# Side-chain swaps in a minibinder against a DMP19 family protein

The target is a bacterial DNA mimic protein DMP19 C-terminal domain-containing protein.

Target sequence: MGIFNAPREYPKVFEPYWDDFNFYDGRAAWLKSIEKIPDKAVNLFAVHCLHAEVHNGGFGQYFFNSTGTSAPEAVRGFGAIGMSEVASLIEDAMAVLGSPYPCDTTDARRDRLETLDEDFDFGDFDDRFYELADTEQFFRKLPKFVPFADRYAAQG

Starting binder sequence: MRRYEIYQESDPDRIVILDVTDKGPSFLYYPDDGFFEFIDKEDLRIDGDKVYIKFYPRDDWTVFYIKQ

Predicted structure:
């Protein structure tokens, strides 16, 4: 694969399984695709996906895109790397879309997003995520979650 | 996997890495910023030396050119 020349080590744990991950075809396909992948790799992959989406377009983007299919595993993943406040934040954001969270299909999430109040946005959730897990815009520093993910990746 | 170096006409010096996979997720990597962006299958089209990507929440395709 060799796809991650970024200054972080955690992607090496899931890179061998890259071709297996399938968040494109709904929850059942996702669960089937990770059935034989180690939990450590799934946790780190889900964390990676969530950060990429929320960093670029917030929780609104994450839930709108197919990557939102793995949100339950992102919650588990942030907990596993030692960032339980982030895990709780994600759970709270997911609850906006419903209890249970509509992870069956991407269309179900998109439908729910369209039914939210006209004046609602995920801005407060996004700001909290940036504070807890991401980087400050003025300083191009490594995202805060990366050392936690790397330490977890290195555990035997 | 196929890896492309792509750029927008408006900023030809800002090279973005596009990794296209047959089986796994396809994504962009932004070397200048150190960040990633996943692309759904229906949001990516490659035609000759051009790449078309649809980004949230835009309805329009963004055009990139393949370096080399």
């Amino acid at each position: 694969m060799g796809i991650f020349n970024a200054p972080r080590e955690y992607p090496k744990v899931f890179e061998p399984y890259w071709d297996d991950f399938n968040f494109y075809d709904g929850r059942a396909a996702w669960l089937k695709s990770i059935e034989k992948i180690p939990d450590k790799a799934v946790n780190l992959f889900a964390v990676h996906c969530l950060h990429a989406e929320v960093h670029n377009g917030g929780f609104g983007q994450y839930f709108f895109n197919s990557t939102g299919t793995s949100a339950p595993e992102a919650v588990r993943g942030f907990g596993a790397i030692g960032m339980s406040e982030v895990a709780s934040l994600i759970e709270d954001a997911m609850a906006v879309l419903g209890s249970p969270y509509p992870c069956d299909t991407t269309d179900a999430r998109r439908d729910r997003l369209e039914t939210l109040d006209e004046d609602f946005d995920f801005g407060d959730f996004d700001d909290r995520f940036y504070e807890l897990a991401d980087t400050e815009q003025f300083f191009r520093k490594l995202p805060k979650f990366v050392p936690f993910a790397d330490r977890y990746a290195a555990q035997g | 996997m196929r890896r492309y170096e792509i750029y927008q006409e408006s900023d030809p010096d800002r090279i973005v890495i596009l990794d296209v996979t047959d089986k796994g997720p396809s994504f962009l990597y932004y070397p200048d910023d150190g960040f990633f962006e996943f692309i759904d299958k229906e949001d990516l089209r490659i035609d000759g030396d051009k790449v078309y990507i649809k980004f949230y929440p835009r309805d329009d395709w963004t055009v990139f050119y393949i370096k080399q």

All structures and outcomes here are model predictions, so experiments might show something different.

## Design 1: Ile39Arg

Binder Ile39, in a loop, makes a backbone hydrogen bond to target Tyr24. Following Ile39Arg, predicted binding is greatly reduced. The binder can no longer be placed reliably, perhaps because a long, charged side chain unsettles this loop. The starting sequence remains the working design.

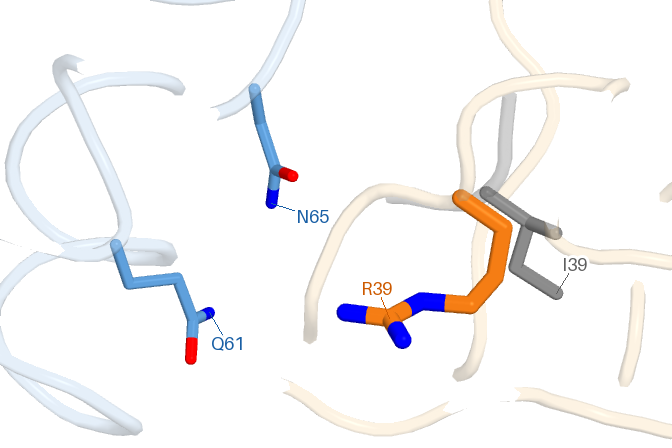
Ile39Arg near target Gln61 and Asn65, with the old side chain gray, the new one orange and target residues blue. Only one of the repeated predictions is pictured each time, with dashes for its possible hydrogen bonds; the description keeps to bonds found in a majority of the models.

## Design 2: Pro25Trp and Asp40Phe

Binder Pro25, on strand 3, rests against target Trp18, Phe21, Phe23 and Phe45, with a backbone hydrogen bond to Trp18. Binder loop residue Asp40 touches target Tyr24, hydrogen-bonds to Ser66 and forms a salt bridge with Arg110. In the model, Pro25Trp with Asp40Phe appears to impair binding severely. No dependable arrangement emerges, and both are dropped. Tryptophan may be too bulky, and phenylalanine cannot replace the acid's polar bonds.

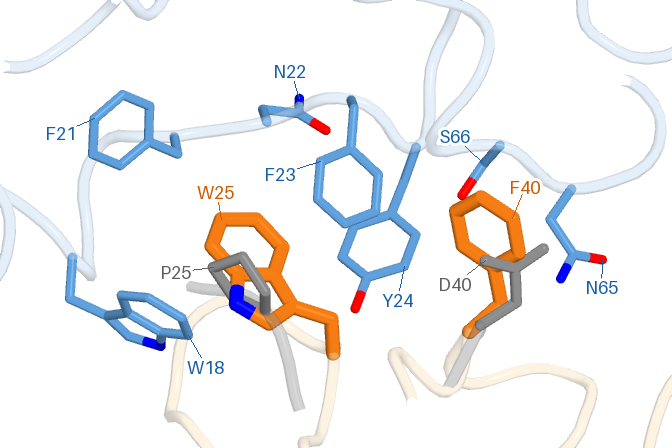
Pro25Trp and Asp40Phe laid onto the earlier pose, near target Trp18, Phe21, Phe23, Tyr24 and Ser66.

## Design 3: Gly24Trp and Tyr56Thr

Binder Gly24, on strand 3, grazes target Trp18, Asp19, Phe21 and Tyr24, while binder loop residue Tyr56 lies against target Gly60, Gln61 and Phe64. If Gly24Trp with Tyr56Thr is tested, it is expected to come out far behind the working design. The binder's placement becomes uncertain. Crowding by tryptophan or loss of the tyrosine ring could be responsible, and neither swap is kept.

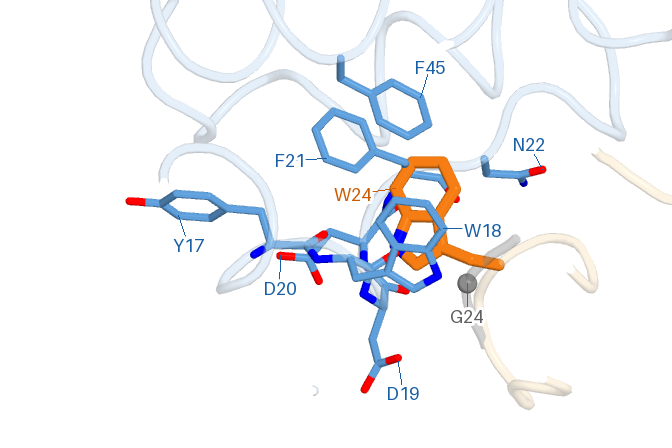
Gly24Trp laid onto the earlier pose, near target Trp18, Asp19, Phe21 and Phe45.

## Design 4: Glu37Arg

Binder Glu37, on strand 4, leans on target Asn56. If the binder takes on Glu37Arg, its predicted engagement with the target is badly impaired. The model finds no convincing complex, so the swap is dropped. Reversed charge or extra length may be the cause.

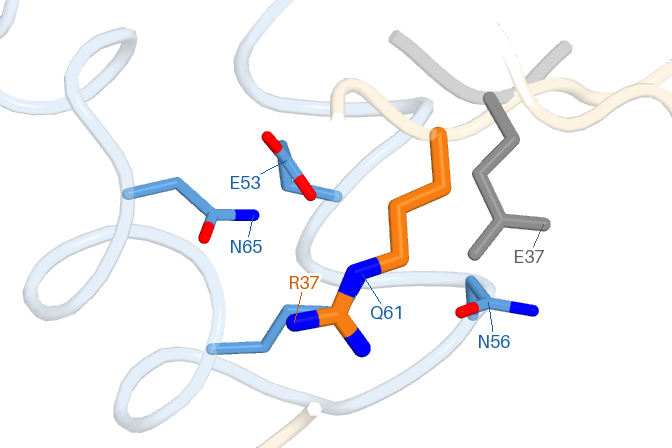
Glu37Arg near target Glu53, Asn56, Gln61 and Asn65.

## Design 5: Pro25Ala and Asp33Asn

Binder Pro25 occupies the target's aromatic cluster, and binder loop residue Asp33 forms a salt bridge with target Arg140. Following Pro25Ala and Asp33Asn, computed binding is sharply reduced. The binder shifts, its Ala25 makes only a backbone hydrogen bond to target Tyr24, and its Asn33 has no lasting partner. Lost hydrophobic contact and lost charge pairing may both contribute, and the pair is discarded.

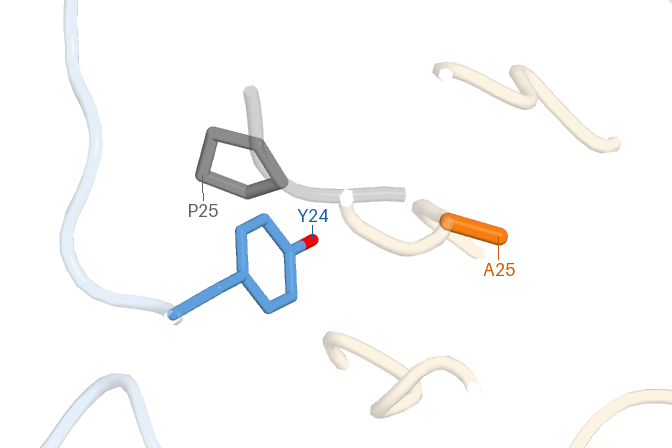
Pro25Ala beside target Tyr24, with the old binder laid onto the new pose.

## Design 6: Arg3His

Binder Arg3, on strand 1, just brushes target Gly2 and Ile3. Arg3His appears to impair modelled binding and is not kept. The histidine skims only target Gly2. Contacts come and go elsewhere, with binder Phe36 leaving target Phe4 and binder Phe38 leaving target Trp18, so the effect may be indirect.

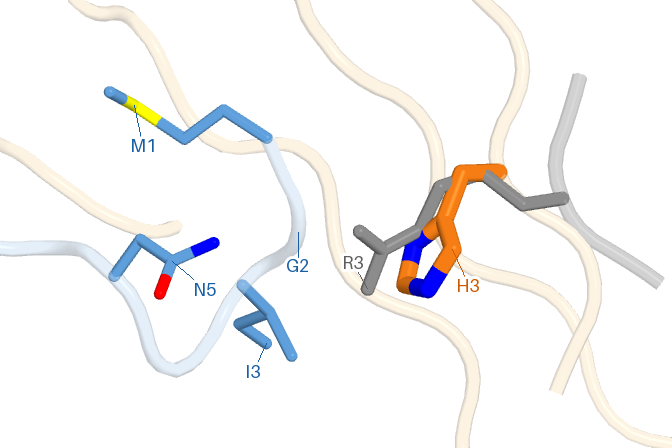
Arg3His near target Met1, Gly2, Ile3 and Asn5.

## Design 7: Asp40Glu

Binder Asp40 reaches from its loop to target Tyr24, Ser66 and Arg110. If Asp40Glu is tested, it is predicted to come out ahead of the working design. Glutamate lies against target Asn65 and Ser66, hydrogen-bonding to both the backbone and side chain of that serine. Its extra methylene probably lets the same charge reach these partners more comfortably. The working design now carries Glu40.

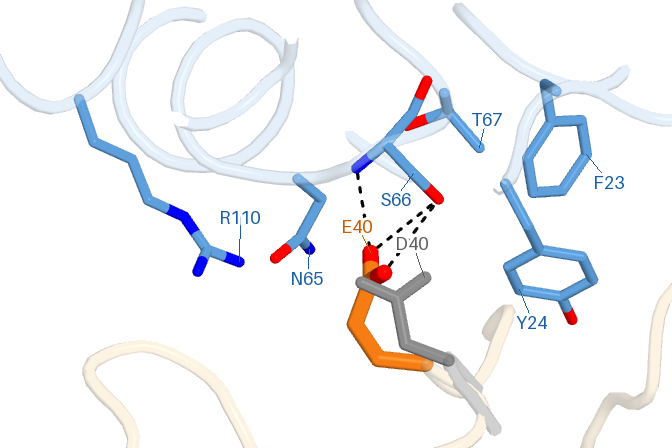
Asp40Glu near target Tyr24, Asn65, Ser66 and Arg110.

## Design 8: Tyr29Phe and Phe38Ile

Binder Tyr29, on strand 3, touches target Ala6 and hydrogen-bonds to the backbone of Asn5. Binder Phe38, on strand 4, nestles among target Trp18, Phe23, His48, Cys49, Ala52 and Thr67. If the binder takes on Tyr29Phe and Phe38Ile, its engagement is expected to be heavily impaired. Binder Phe29 loses its hold, and Ile38 reaches only target Cys49, Glu53 and Thr67. The missing hydroxyl or the emptier pocket could explain this, and neither swap stays.

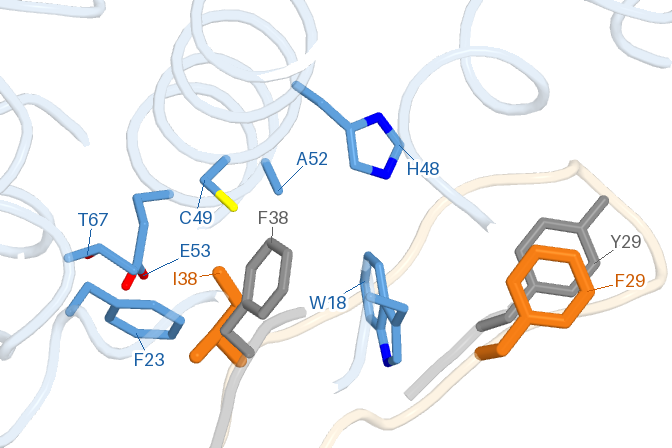
Phe38Ile and Tyr29Phe, with target Trp18, Phe23, Cys49, Glu53 and Thr67.

## Design 9: Tyr29Thr

Binder Tyr29 extends to Asn5 and Ala6 in the target's N-terminal loop. Following Tyr29Thr, predicted binding is reduced. Threonine makes no consistent target contact, probably because it is too short, and binder Phe36 loses touch with target Arg8. Tyrosine stays.

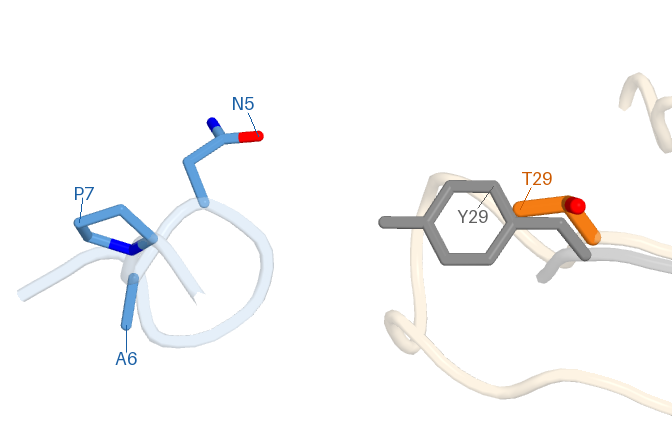
Tyr29Thr near target Asn5, Ala6 and Pro7.

## Design 10: Pro25Leu and Phe38Ile

Binder Pro25 and Phe38 both contact the hydrophobic patch around target Trp18 and Phe23. Pro25Leu with Phe38Ile appears to have essentially no effect on computed binding. Leucine meets target Phe21, Phe23 and Tyr24, while isoleucine meets target Cys49, Ala52 and Glu53. Leucine may offset a cost of isoleucine, or both may be neutral. The working design is unchanged.

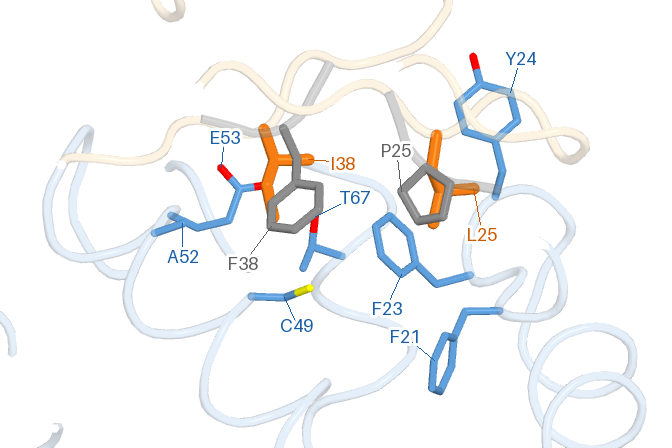
Phe38Ile and Pro25Leu near target Phe21, Phe23, Tyr24, Cys49, Ala52 and Glu53.

## Design 11: Asp22Ala and Pro25Leu

Binder loop residue Asp22 has no regular target partner, while binder Pro25 sits in the aromatic cluster. If Asp22Ala with Pro25Leu is tested, the model suggests it should come out ahead of the working design. Alanine touches target Asp19 and makes a backbone hydrogen bond to it. Leucine covers target Phe21, Phe23, Tyr24 and Phe45, and binder Thr21 gains target Trp18.

Removing a negative charge may ease the approach to target Asp19, while leucine may suit the rings better, but their contributions cannot be separated. Both swaps join the working design.

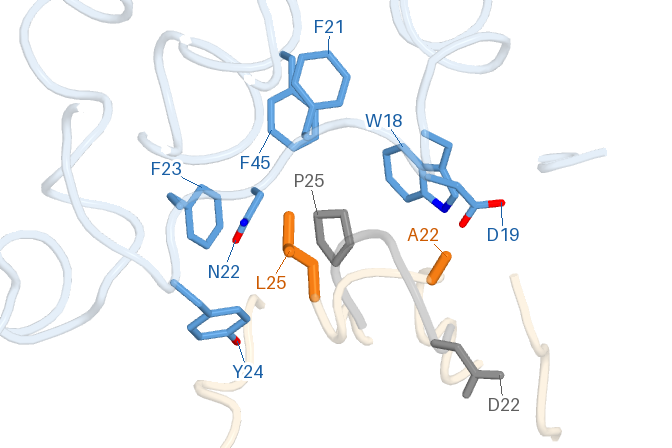
Pro25Leu and Asp22Ala near target Asp19, Phe21, Phe23, Tyr24 and Phe45.

## Design 12: Lys23Ala and Gly34Leu

Binder loop residue Lys23 touches target Asn22 and hydrogen-bonds to the backbone of Asp19. Binder Gly34, on strand 4, makes a backbone hydrogen bond to target Arg8. If the binder takes on Lys23Ala and Gly34Leu, its modelled engagement is greatly impaired. Alanine loses the bond to target Asp19, while leucine keeps the Arg8 bond and adds target Lys141 and Leu142. The lost bond, or strain from replacing glycine, may outweigh these additions. Both swaps are dropped.

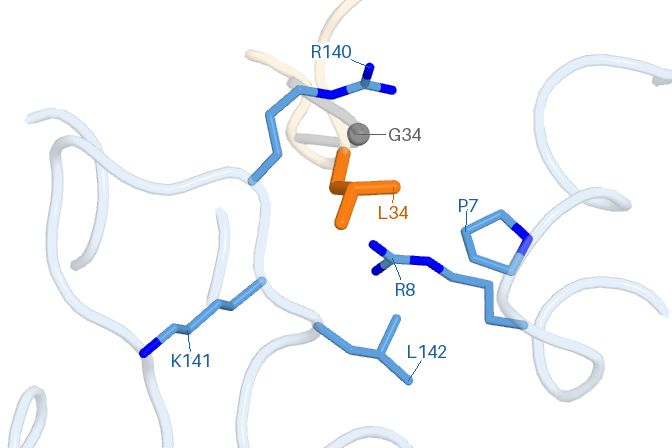
Gly34Leu near target Arg8, Lys141 and Leu142.

## Design 13: Ser26Ile and Glu37His

Binder Ser26, on strand 3, now has no persistent target contact, and binder Glu37 touches target Asn56. Following Ser26Ile and Glu37His, predicted binding is much reduced. Isoleucine only grazes target Tyr24, and histidine adds a hydrogen bond to target Asn56. Binder Lys23 loses its bond to target Asp19 and binder Leu25 leaves target Phe45, suggesting a disturbance around strand 3. Neither swap is retained.

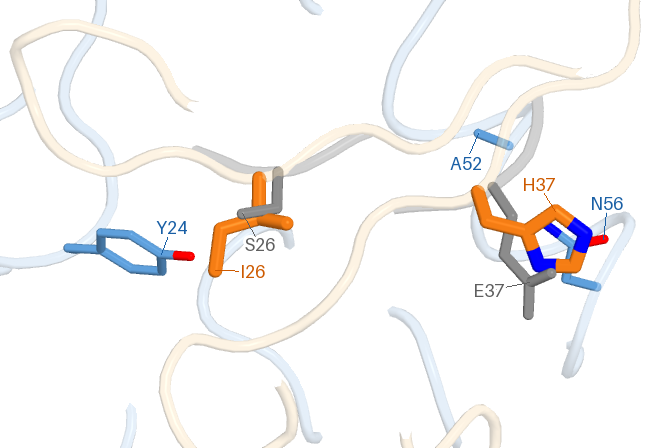
Glu37His and Ser26Ile near target Tyr24, Ala52 and Asn56.

## Design 14: Ser26Ile

Here binder Ser26, which lacks a stable target partner, changes alone. Ser26Ile appears to impair computed binding severely, so it could account for the previous result. Isoleucine finds no partner either, and direct contacts do not explain the loss. Binder Met1 and Lys23 both lose hydrogen bonds to target Asp19, hinting at an effect on the binder's own shape. Serine stays.

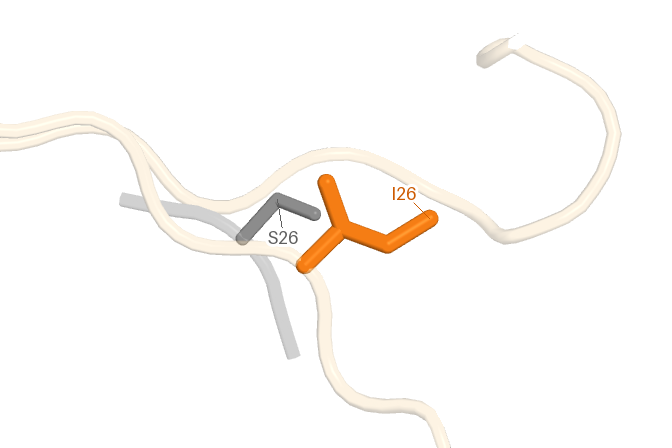
Ser26Ile, with no target residue close enough to be drawn.

## Design 15: Tyr29Thr and Tyr56Phe

Binder Tyr29 touches target Ala6, and binder Tyr56 rests on target Gln61 and Phe64. If Tyr29Thr with Tyr56Phe is tested, it is expected to fall behind the working design. Phenylalanine keeps the same partners, but threonine loses contact, and binder Phe35 leaves target His51 and Pro143. Tyr29Thr is the likelier cause, given its earlier result alone. Neither is kept.

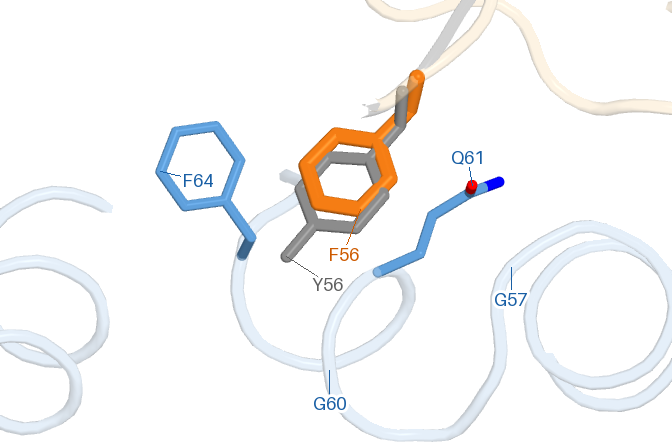
Tyr56Phe near target Gly57, Gly60, Gln61 and Phe64.

## Design 16: Glu37His

Binder Glu37, against target Asn56, now changes alone. If the binder takes on Glu37His, its engagement is predicted to be roughly preserved. Histidine adds a hydrogen bond to that asparagine without clear benefit, so glutamate stays. Negative charge seems dispensable here, which points to arginine's length or positive charge as the earlier problem.

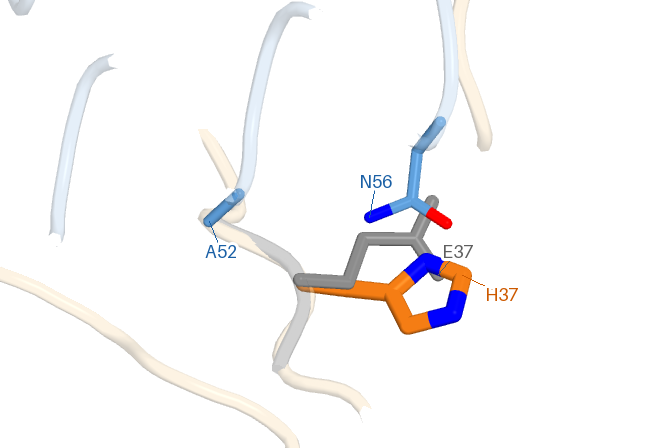
Glu37His beside target Ala52 and Asn56.

## Design 17: Tyr29Val and Phe35Leu

Binder Tyr29 contacts target Ala6, while binder Phe35, on strand 4, lies against target His51, His55 and Pro143. Following Tyr29Val and Phe35Leu, modelled binding is greatly reduced. Valine touches target Ile3 instead, leucine retains only target His55, and binder Glu40 loses a salt bridge with target Arg110. The smaller side chains probably cannot cover the same surfaces as the rings. Both swaps are discarded.

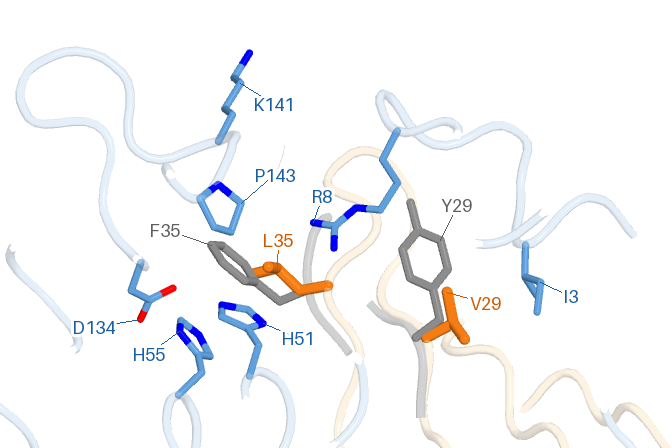
Phe35Leu and Tyr29Val near target Ile3, His51, His55 and Pro143.

## What this target wants from a binder

The best design overall is Design 11, which carries Asp22Ala, Pro25Leu and Asp40Glu. It has a confidently modelled interface and is predicted to bind far better than the start.

Final binder sequence: MRRYEIYQESDPDRIVILDVTAKGLSFLYYPDDGFFEFIEKEDLRIDGDKVYIKFYPRDDWTVFYIKQ

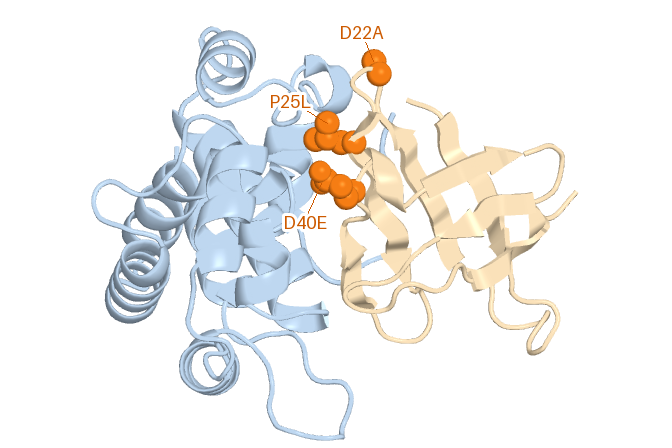
The whole final complex, with the target pale blue, the binder pale orange and the side chains changed by Asp22Ala, Pro25Leu and Asp40Glu as orange spheres.

The predictions favor a hydrophobic face on binder strands 3 and 4. Binder Leu25, Phe27 and Phe38 cover the target's aromatic cluster, while binder Phe35 and Phe36 meet the target's helical histidines. Binder Tyr29 reaches the target's N-terminal loop, and a ring at binder position 56 rests on target Phe64.

At the edges, they favor glutamate at binder position 40, long enough for target Ser66 and Arg110, and a small neutral residue at binder position 22, at least alongside Leu25. Binder position 37 accepts glutamate or histidine.

Single swaps in the binder argue against arginine at 37 or 39, isoleucine at 26, threonine at 29 and histidine at 3. Paired swaps suggest, less firmly, keeping binder Gly24 and Gly34 small, retaining Lys23, Asp33 and Phe35, and avoiding both very small and very large side chains at position 25.